Biochemist: This site on an OTU domain-containing protein mixes arginines and lysines with nonpolar patches. How can an 84-residue minibinder cover the greasy surface without stranding those charges?

The target sequence is MFSFFTRLTRPHQTYPLRINDGGRSAAGFIGGAGDCVVRSIAIATGLPYMQVYEDLRDANAHYAQERDNKLSRMLKQRGSSPRNGNHRNVFHEYILKQGFQWVPTMRVGAGCQVHLRPDELPKGTLIVKVSKHLTTVIDGVLHDTHDPSRRGSRCVYGYYIKNS

The starting binder is QEEEENDPFFLDFFEDLAQDIGKLLGIKIELPDDDPDFDDIQKVVESLNLSDKIKEKILKIAQEQAMEDGDSESFDEFKEEIEQ

Computed backbone of the complex, before any changes:
Amino acid sequence: MFSFFTRLTRPHQTYPLRINDGGRSAAGFIGGAGDCVVRSIAIATGLPYMQVYEDLRDANAHYAQERDNKLSRMLKQRGSSPRNGNHRNVFHEYILKQGFQWVPTMRVGAGCQVHLRPDELPKGTLIVKVSKHLTTVIDGVLHDTHDPSRRGSRCVYGYYIKNS
Amino acid sequence: QEEEENDPFFLDFFEDLAQDIGKLLGIKIELPDDDPDFDDIQKVVESLNLSDKIKEKILKIAQEQAMEDGDSESFDEFKEEIEQ
């Protein structure tokens, strides 16, 4: 009874994880890093890691020169390297230019509606935003350097999707 | 090219928000150590000895930050209400 019906009534499973650094080590970088924006975009788009890195560096520099706000002043102070961080204002437009569309999953007043698990996200190629992290899901497989899902309980703030 | 230590790439993290709100209200808001997300903030705020109305305002601010609106007008409005 329990073993058979337990499979029928269990919560949905987590994503399988495929270790994927997006080409970081092949580009000559050493060690682990907080490069999740470059990594997740490179994986989702198939673009070379260094191309994404340089494009975001240029976008950070462009944002720093054309804007006068808290982010632009921080980028001027710290430099435009993607390793110094990438604010959503910068990487959002870059991802949209790659043919993705943004789907917000937080509803004002209702909180977290979607979690990082297969039964709550669509199929396709996704760049998923969670707290302090971006990760890529391709057709039900997580591609990252670690499992960011907290066994499927991690709140999704939104995702980028490209139907292909 | 030599590896640099990376900072967190997101501004205005929930830890900073919890500190700002805690200072404003004169309380400590403690979050889990390991990269709290909105569900963590919601659980902590719901456990606080605050009115439901205040909790709702705090959670609205946190939701706007999670959506990365970048401009927290709700926090400024909340601050003005508390400081009156």
């Amino acid at each position: 009874m329990f073993s058979f019906f337990t499979r029928l009534t269990r919560p949905h499973q987590t994503y399988p994880l495929r270790i994927n650094d997006g080409g970081r080590s092949a580009a000559g970088f050493i060690g682990g890093a907080g490069d999740c924006v470059v990594r997740s975009i490179a994986i989702a788009t198939g673009l070379p890691y260094m191309q994404v890195y340089e494009d975001l560096r240029d976008a950070n520099a462009h944002y720093a020169q054309e804007r006068d706000n808290k982010l632009s002043r921080m980028l001027k102070q710290r430099g435009s390297s993607p390793r110094n961080g990438n604010h959503r204002n910068v990487f959002h437009e870059y991802i949209l230019k790659q043919g993705f569309q943004w789907v917000p999953t937080m509803r004002v007043g209702a909180g977290c509606q979607v979690h990082l698990r297969p039964d709550e996200l669509p199929k396709g190629t996704l760049i998923v935003k969670v707290s302090k992290h971006l990760t890529t899901v391709i057709d039900g497989v997580l591609h990252d350097t670690h499992d960011p899902s907290r066994r499927g309980s991690r709140c999704v703030y939104g995702y980028y999707i490209k139907n292909s | 090219q030599e590896e640099e230590e990376n900072d967190p790439f997101f501004l205005d993290f929930f830890e900073d928000l919890a500190q700002d709100i805690g200072k404003l209200l004169g309380i400590k808001i403690e979050l889990p150590d390991d990269d709290p997300d909105f569900d963590d903030i919601q659980k902590v705020v719901e456990s606080l000895n605050l009115s439901d109305k205040i909790k709702e305002k705090i959670l609205k601010i946190a939701q706007e930050q999670a959506m990365e609106d970048g401009d927290s007008e709700s926090f400024d409005e909340f601050k003005e209400e508390i400081e009156q």

Structural biologist: The binder is acidic, and meets the site with loops and helices. Every structure and outcome here is computed, with no affinity measurements behind it.

Biochemist: What does the binder mutation D37->E do?

Structural biologist: The modelled interface deteriorates. Loop residue D37 forms a salt bridge with target R150 and hydrogen-bonds to the backbone of target C155. Glutamate keeps the charge but may be too long for that arrangement, though its placement is too uncertain to tell.

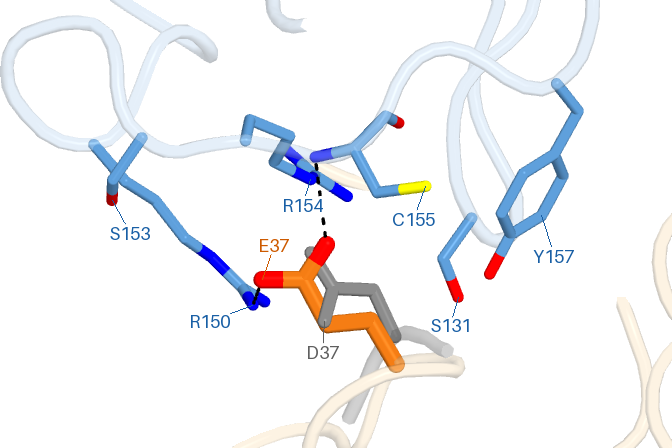
D37->E near target R150, R154 and C155, with the old side chain gray, the new one orange and target residues blue. Only one of the repeated predictions is pictured each time, with dashes for its possible hydrogen bonds; only those that persist from model to model count as bonds in the text.

Biochemist: And A66->R, in the binder's third helix?

Structural biologist: That is predicted to destabilize the complex severely. A66 rests against target Y157. No reliable pose emerges for arginine, but a long cation plausibly fits badly where a methyl group sits, especially on a basic surface.

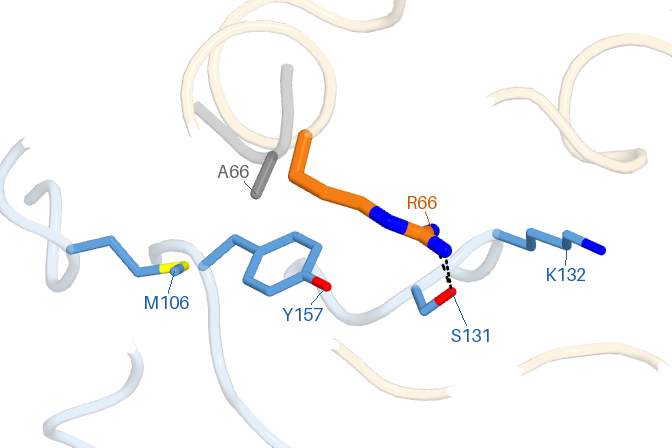
A66->R beside target M106 and Y157.

Biochemist: What about E2->D, near the N-terminus?

Structural biologist: The modelled interface is essentially unchanged. Neither acid makes a lasting contact with the target, so the starting binder remains the running best.

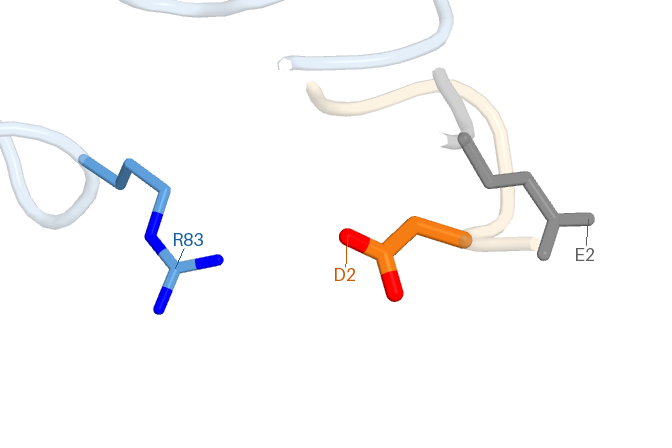
E2->D near target R83, with the old binder laid onto the new pose.

Biochemist: How does F10->Y fare?

Structural biologist: The modelled interface improves, and this design becomes the running best. In the binder's opening loop, F10 lies against target F91, K132 and H133, whereas tyrosine keeps only K132. Meanwhile binder D12 gains hydrogen bonds to target S131 and the K132 backbone. The benefit may come from the loop resettling around a more polar ring.

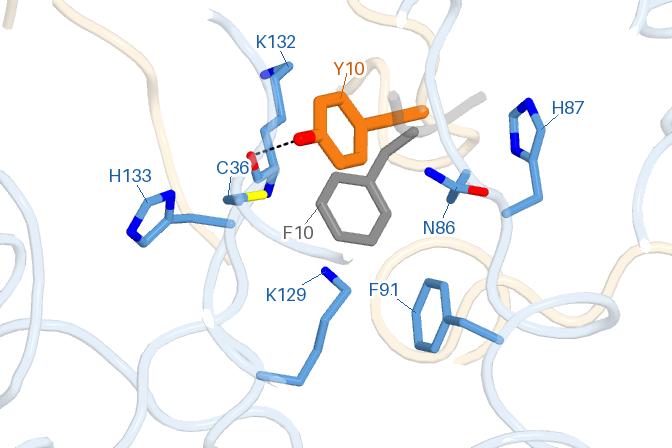
F10->Y among target F91, K132 and H133.

Biochemist: And the same exchange in the second helix, F38->Y?

Structural biologist: It is predicted to stabilize the complex, so it joins Y10 in the running best. Tyrosine retains phenylalanine's packing against target M106, G111 and Y157 and its backbone hydrogen bond to Y157, and also reaches C112. The pose shifts, bringing binder K60 against target V108. Fuller coverage of this patch is a likely explanation.

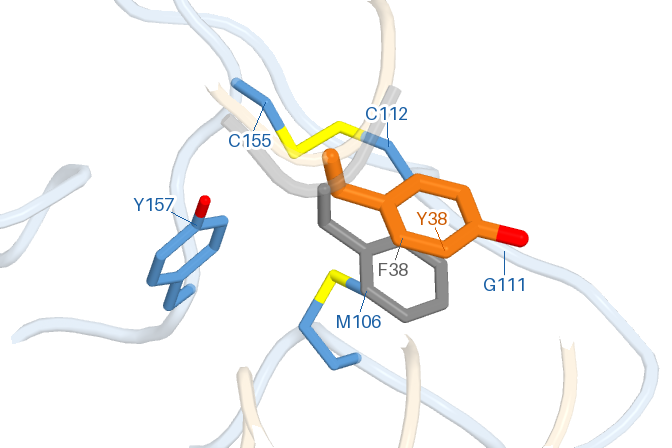
F38->Y with target M106, G111, C112 and Y157.

Biochemist: What if D12->N removes a charge from the opening loop?

Structural biologist: The predicted stability hardly moves, and D12 stays. In the running best, this aspartate only grazes the target. Asparagine packs and hydrogen-bonds with target K132 in a shifted pose, to no net advantage.

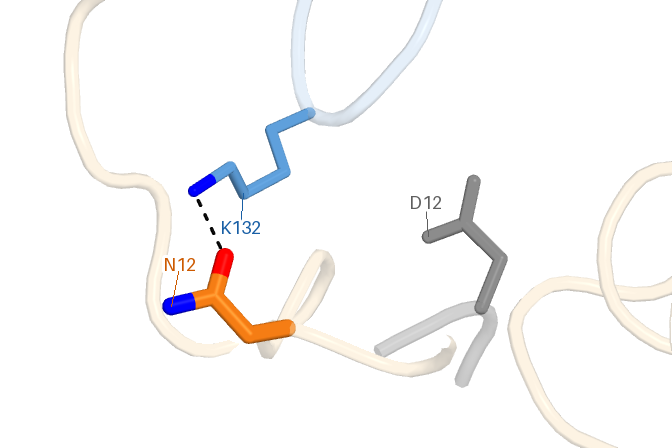
D12->N beside target K132, with the old binder laid onto the new pose.

Biochemist: What happens with D35->E?

Structural biologist: Here the modelled interface deteriorates. The backbone of binder loop residue D35 hydrogen-bonds to target R150 and R154, and its side chain pairs with R154. Glutamate keeps the salt bridge but loses the backbone bond to R154, while binder D37 trades R154 for R150. The extra methylene seems to push the loop out of register.

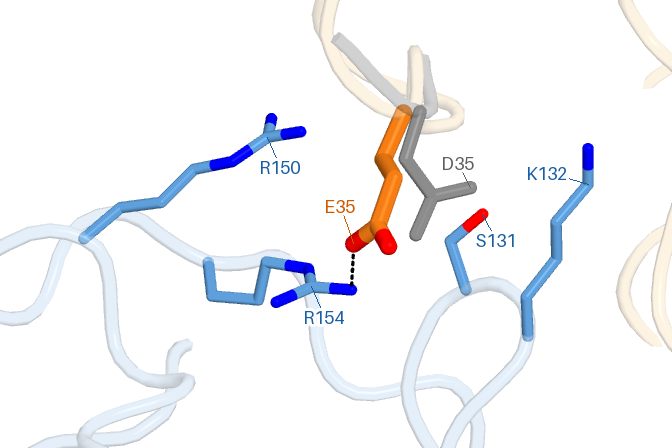
D35->E near target R150 and R154.

Biochemist: Does F9->Y change anything?

Structural biologist: The modelled interface is about as good as before, so F9 is kept. In this pose it merely brushes target N86, and tyrosine finds no consistent partner when the binder shifts.

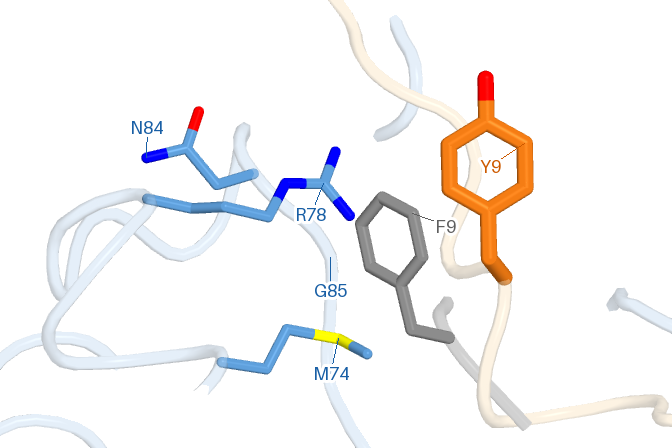
F9->Y near target M74, R78, N84 and G85.

Biochemist: How about a nonpolar residue with D35->L?

Structural biologist: A large destabilization is predicted. Leucine leans on target K132 but gives up the R154 salt bridge and the backbone bonds to both arginines. The binder moves, and its D37 loses R154 too. Taken with the glutamate design, this suggests that both charge and short reach matter here.

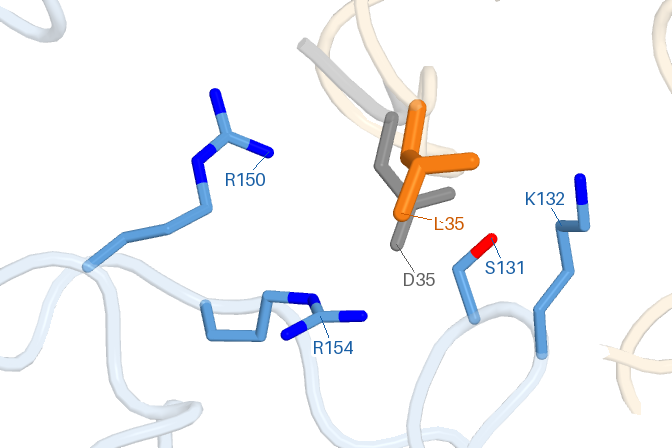
D35->L with target K132, R150 and R154.

Biochemist: What does P8->L do to the opening loop?

Structural biologist: The modelled interface improves, giving a new running best. Proline touches only target C36. Leucine nestles among target C36, V37, F91, K129, K132, H133 and L134. As the pose adjusts, binder N6 and D7 gain hydrogen bonds to the backbones of target K132 and V37, respectively. Leucine probably fills a largely nonpolar pocket, and removing proline's ring may also free the loop to fit.

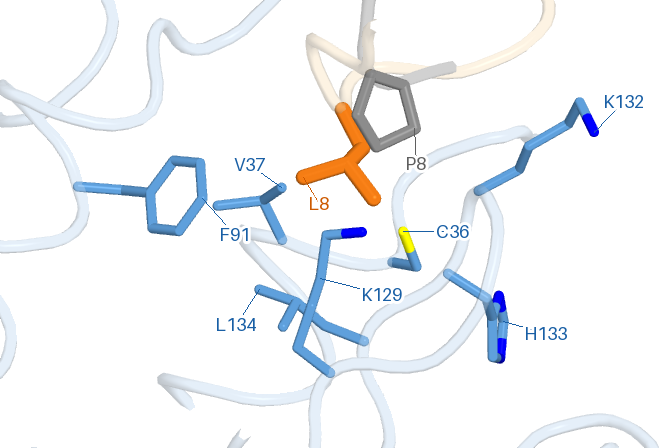
P8->L among target C36, V37, F91, H133 and L134.

Biochemist: And E64->Y, in the third helix?

Structural biologist: It is predicted to be roughly neutral and is not carried forward. Glutamate scarcely reaches target V108, while tyrosine packs against it. However, binder E5 loses its salt bridge to target R83, which may offset the gain.

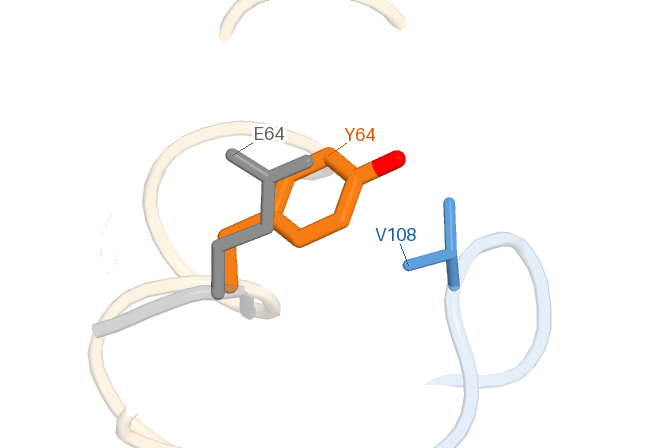
E64->Y beside target V108.

Biochemist: What comes of D12->A?

Structural biologist: The modelled interface deteriorates sharply. With L8 in place, binder D12 hydrogen-bonds to target S131 and Y157, and through its backbone to K132. Alanine makes only glancing contact, and the pose shifts. Asparagine is tolerated in the earlier, looser arrangement, so hydrogen bonding may matter more than charge, although the two backgrounds differ.

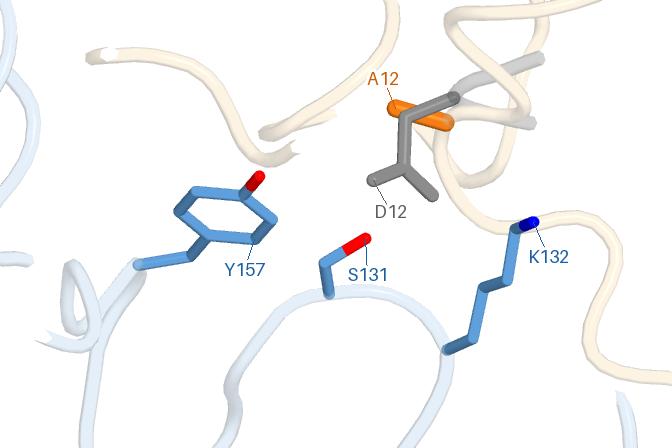
D12->A with target S131, K132 and Y157.

Biochemist: What about F9->L?

Structural biologist: This mutation is predicted to destabilize the complex. Binder F9 now packs against target L71, L75 and H87 and shares a backbone hydrogen bond with N86. Leucine touches P82 and H87 instead, losing both target leucines and that bond. The ring appears useful once the loop sits this way, whereas the neutral tyrosine result belongs to a pose with F9 hardly engaged.

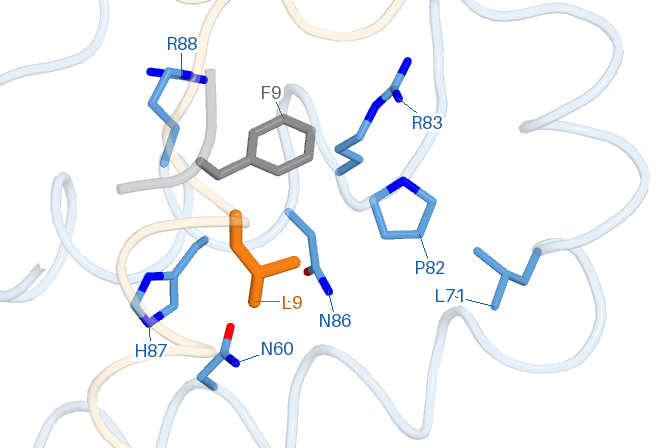
F9->L near target L71, P82, N86 and H87.

Biochemist: How does Q63->A turn out?

Structural biologist: The modelled interface gets worse. From the third helix, Q63 lies against target V108 and G111 and hydrogen-bonds to the G109 backbone. Alanine keeps only V108. Glycines leave the main chain accessible, which probably suits a long side chain with an amide tip.

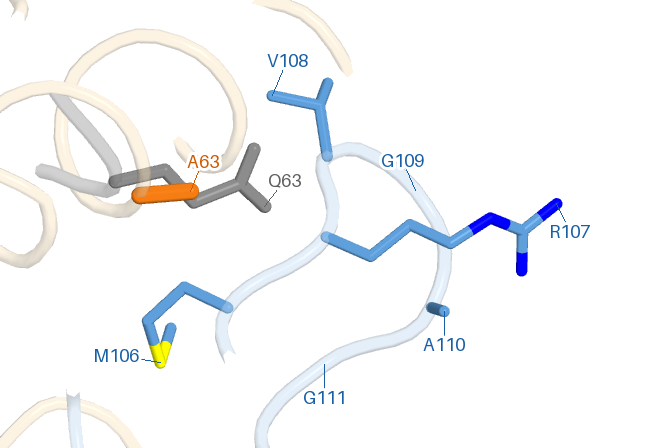
Q63->A beside target V108, G109 and G111.

Biochemist: And E68->Y, just beyond that helix?

Structural biologist: The complex is predicted to be much less stable. Binder E68 packs against target R88 and forms a salt bridge with K129. Tyrosine holds on to neither, and the pose changes. A neutral ring seems a poor substitute for a carboxylate between basic residues.

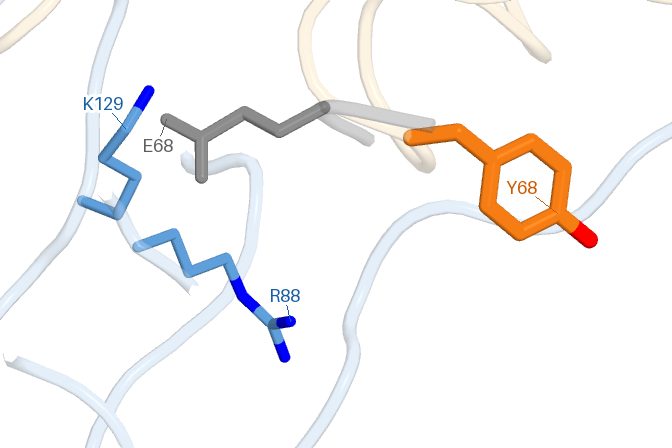
E68->Y with target R88 and K129.

Biochemist: What does N6->D do?

Structural biologist: It is predicted to destabilize the complex. Binder N6 hydrogen-bonds to the backbone of target K132, while aspartate has no stable contact. The pose shifts, and binder D7 loses its bonds to the backbones of target V38 and N86. Asparagine may be donating to a carbonyl, which a charged aspartate side chain cannot do.

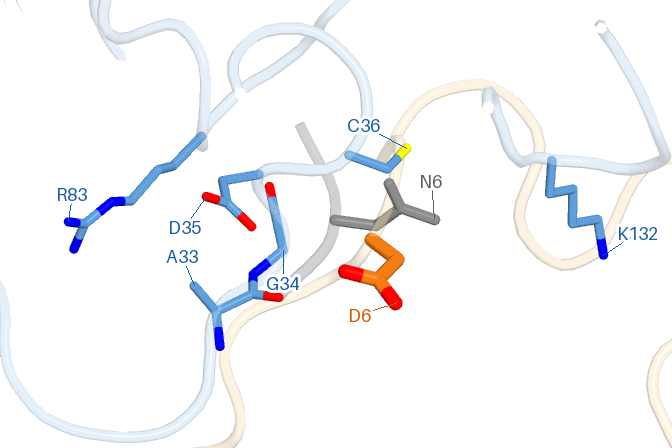
N6->D near target C36, R83 and K132.

Biochemist: Which design is best overall?

Structural biologist: The one carrying P8->L/F10->Y/F38->Y. Its modelled interface is greatly improved over the start and is predicted with confidence.

Its sequence is QEEEENDLFYLDFFEDLAQDIGKLLGIKIELPDDDPDYDDIQKVVESLNLSDKIKEKILKIAQEQAMEDGDSESFDEFKEEIEQ

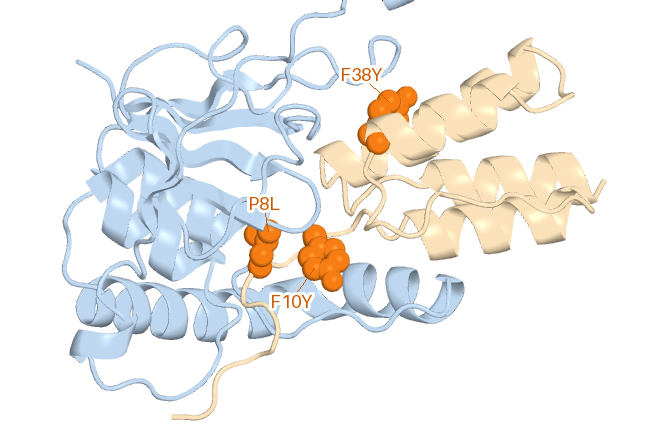
The final complex, with the target pale blue, the binder pale orange and the side chains of P8->L/F10->Y/F38->Y as orange spheres.

Biochemist: So what does this target want from a binder?

Structural biologist: The predictions favor nonpolar anchors surrounded by well-placed polar groups. In the binder's opening loop, that means leucine at 8 for the pocket around target V37 and F91, an aromatic ring at 9 against target L71 and L75, and tyrosine at 10. An amide at 6 and a hydrogen-bonding side chain at 12 tie that loop to the target around K132.

Further along, they favor short aspartates at binder 35 and 37 for target R150 and R154, tyrosine at 38 over the M106 patch, glutamine at 63 for the glycine-rich loop, a small residue at 66 against target Y157, and an acid at 68 for target K129. They argue against lengthening those aspartates, replacing paired acids with hydrophobic residues, trimming 12 or 63 to alanine, or putting arginine at 66. Even on this basic surface, an added acid is disfavored at 6, where the partner is backbone.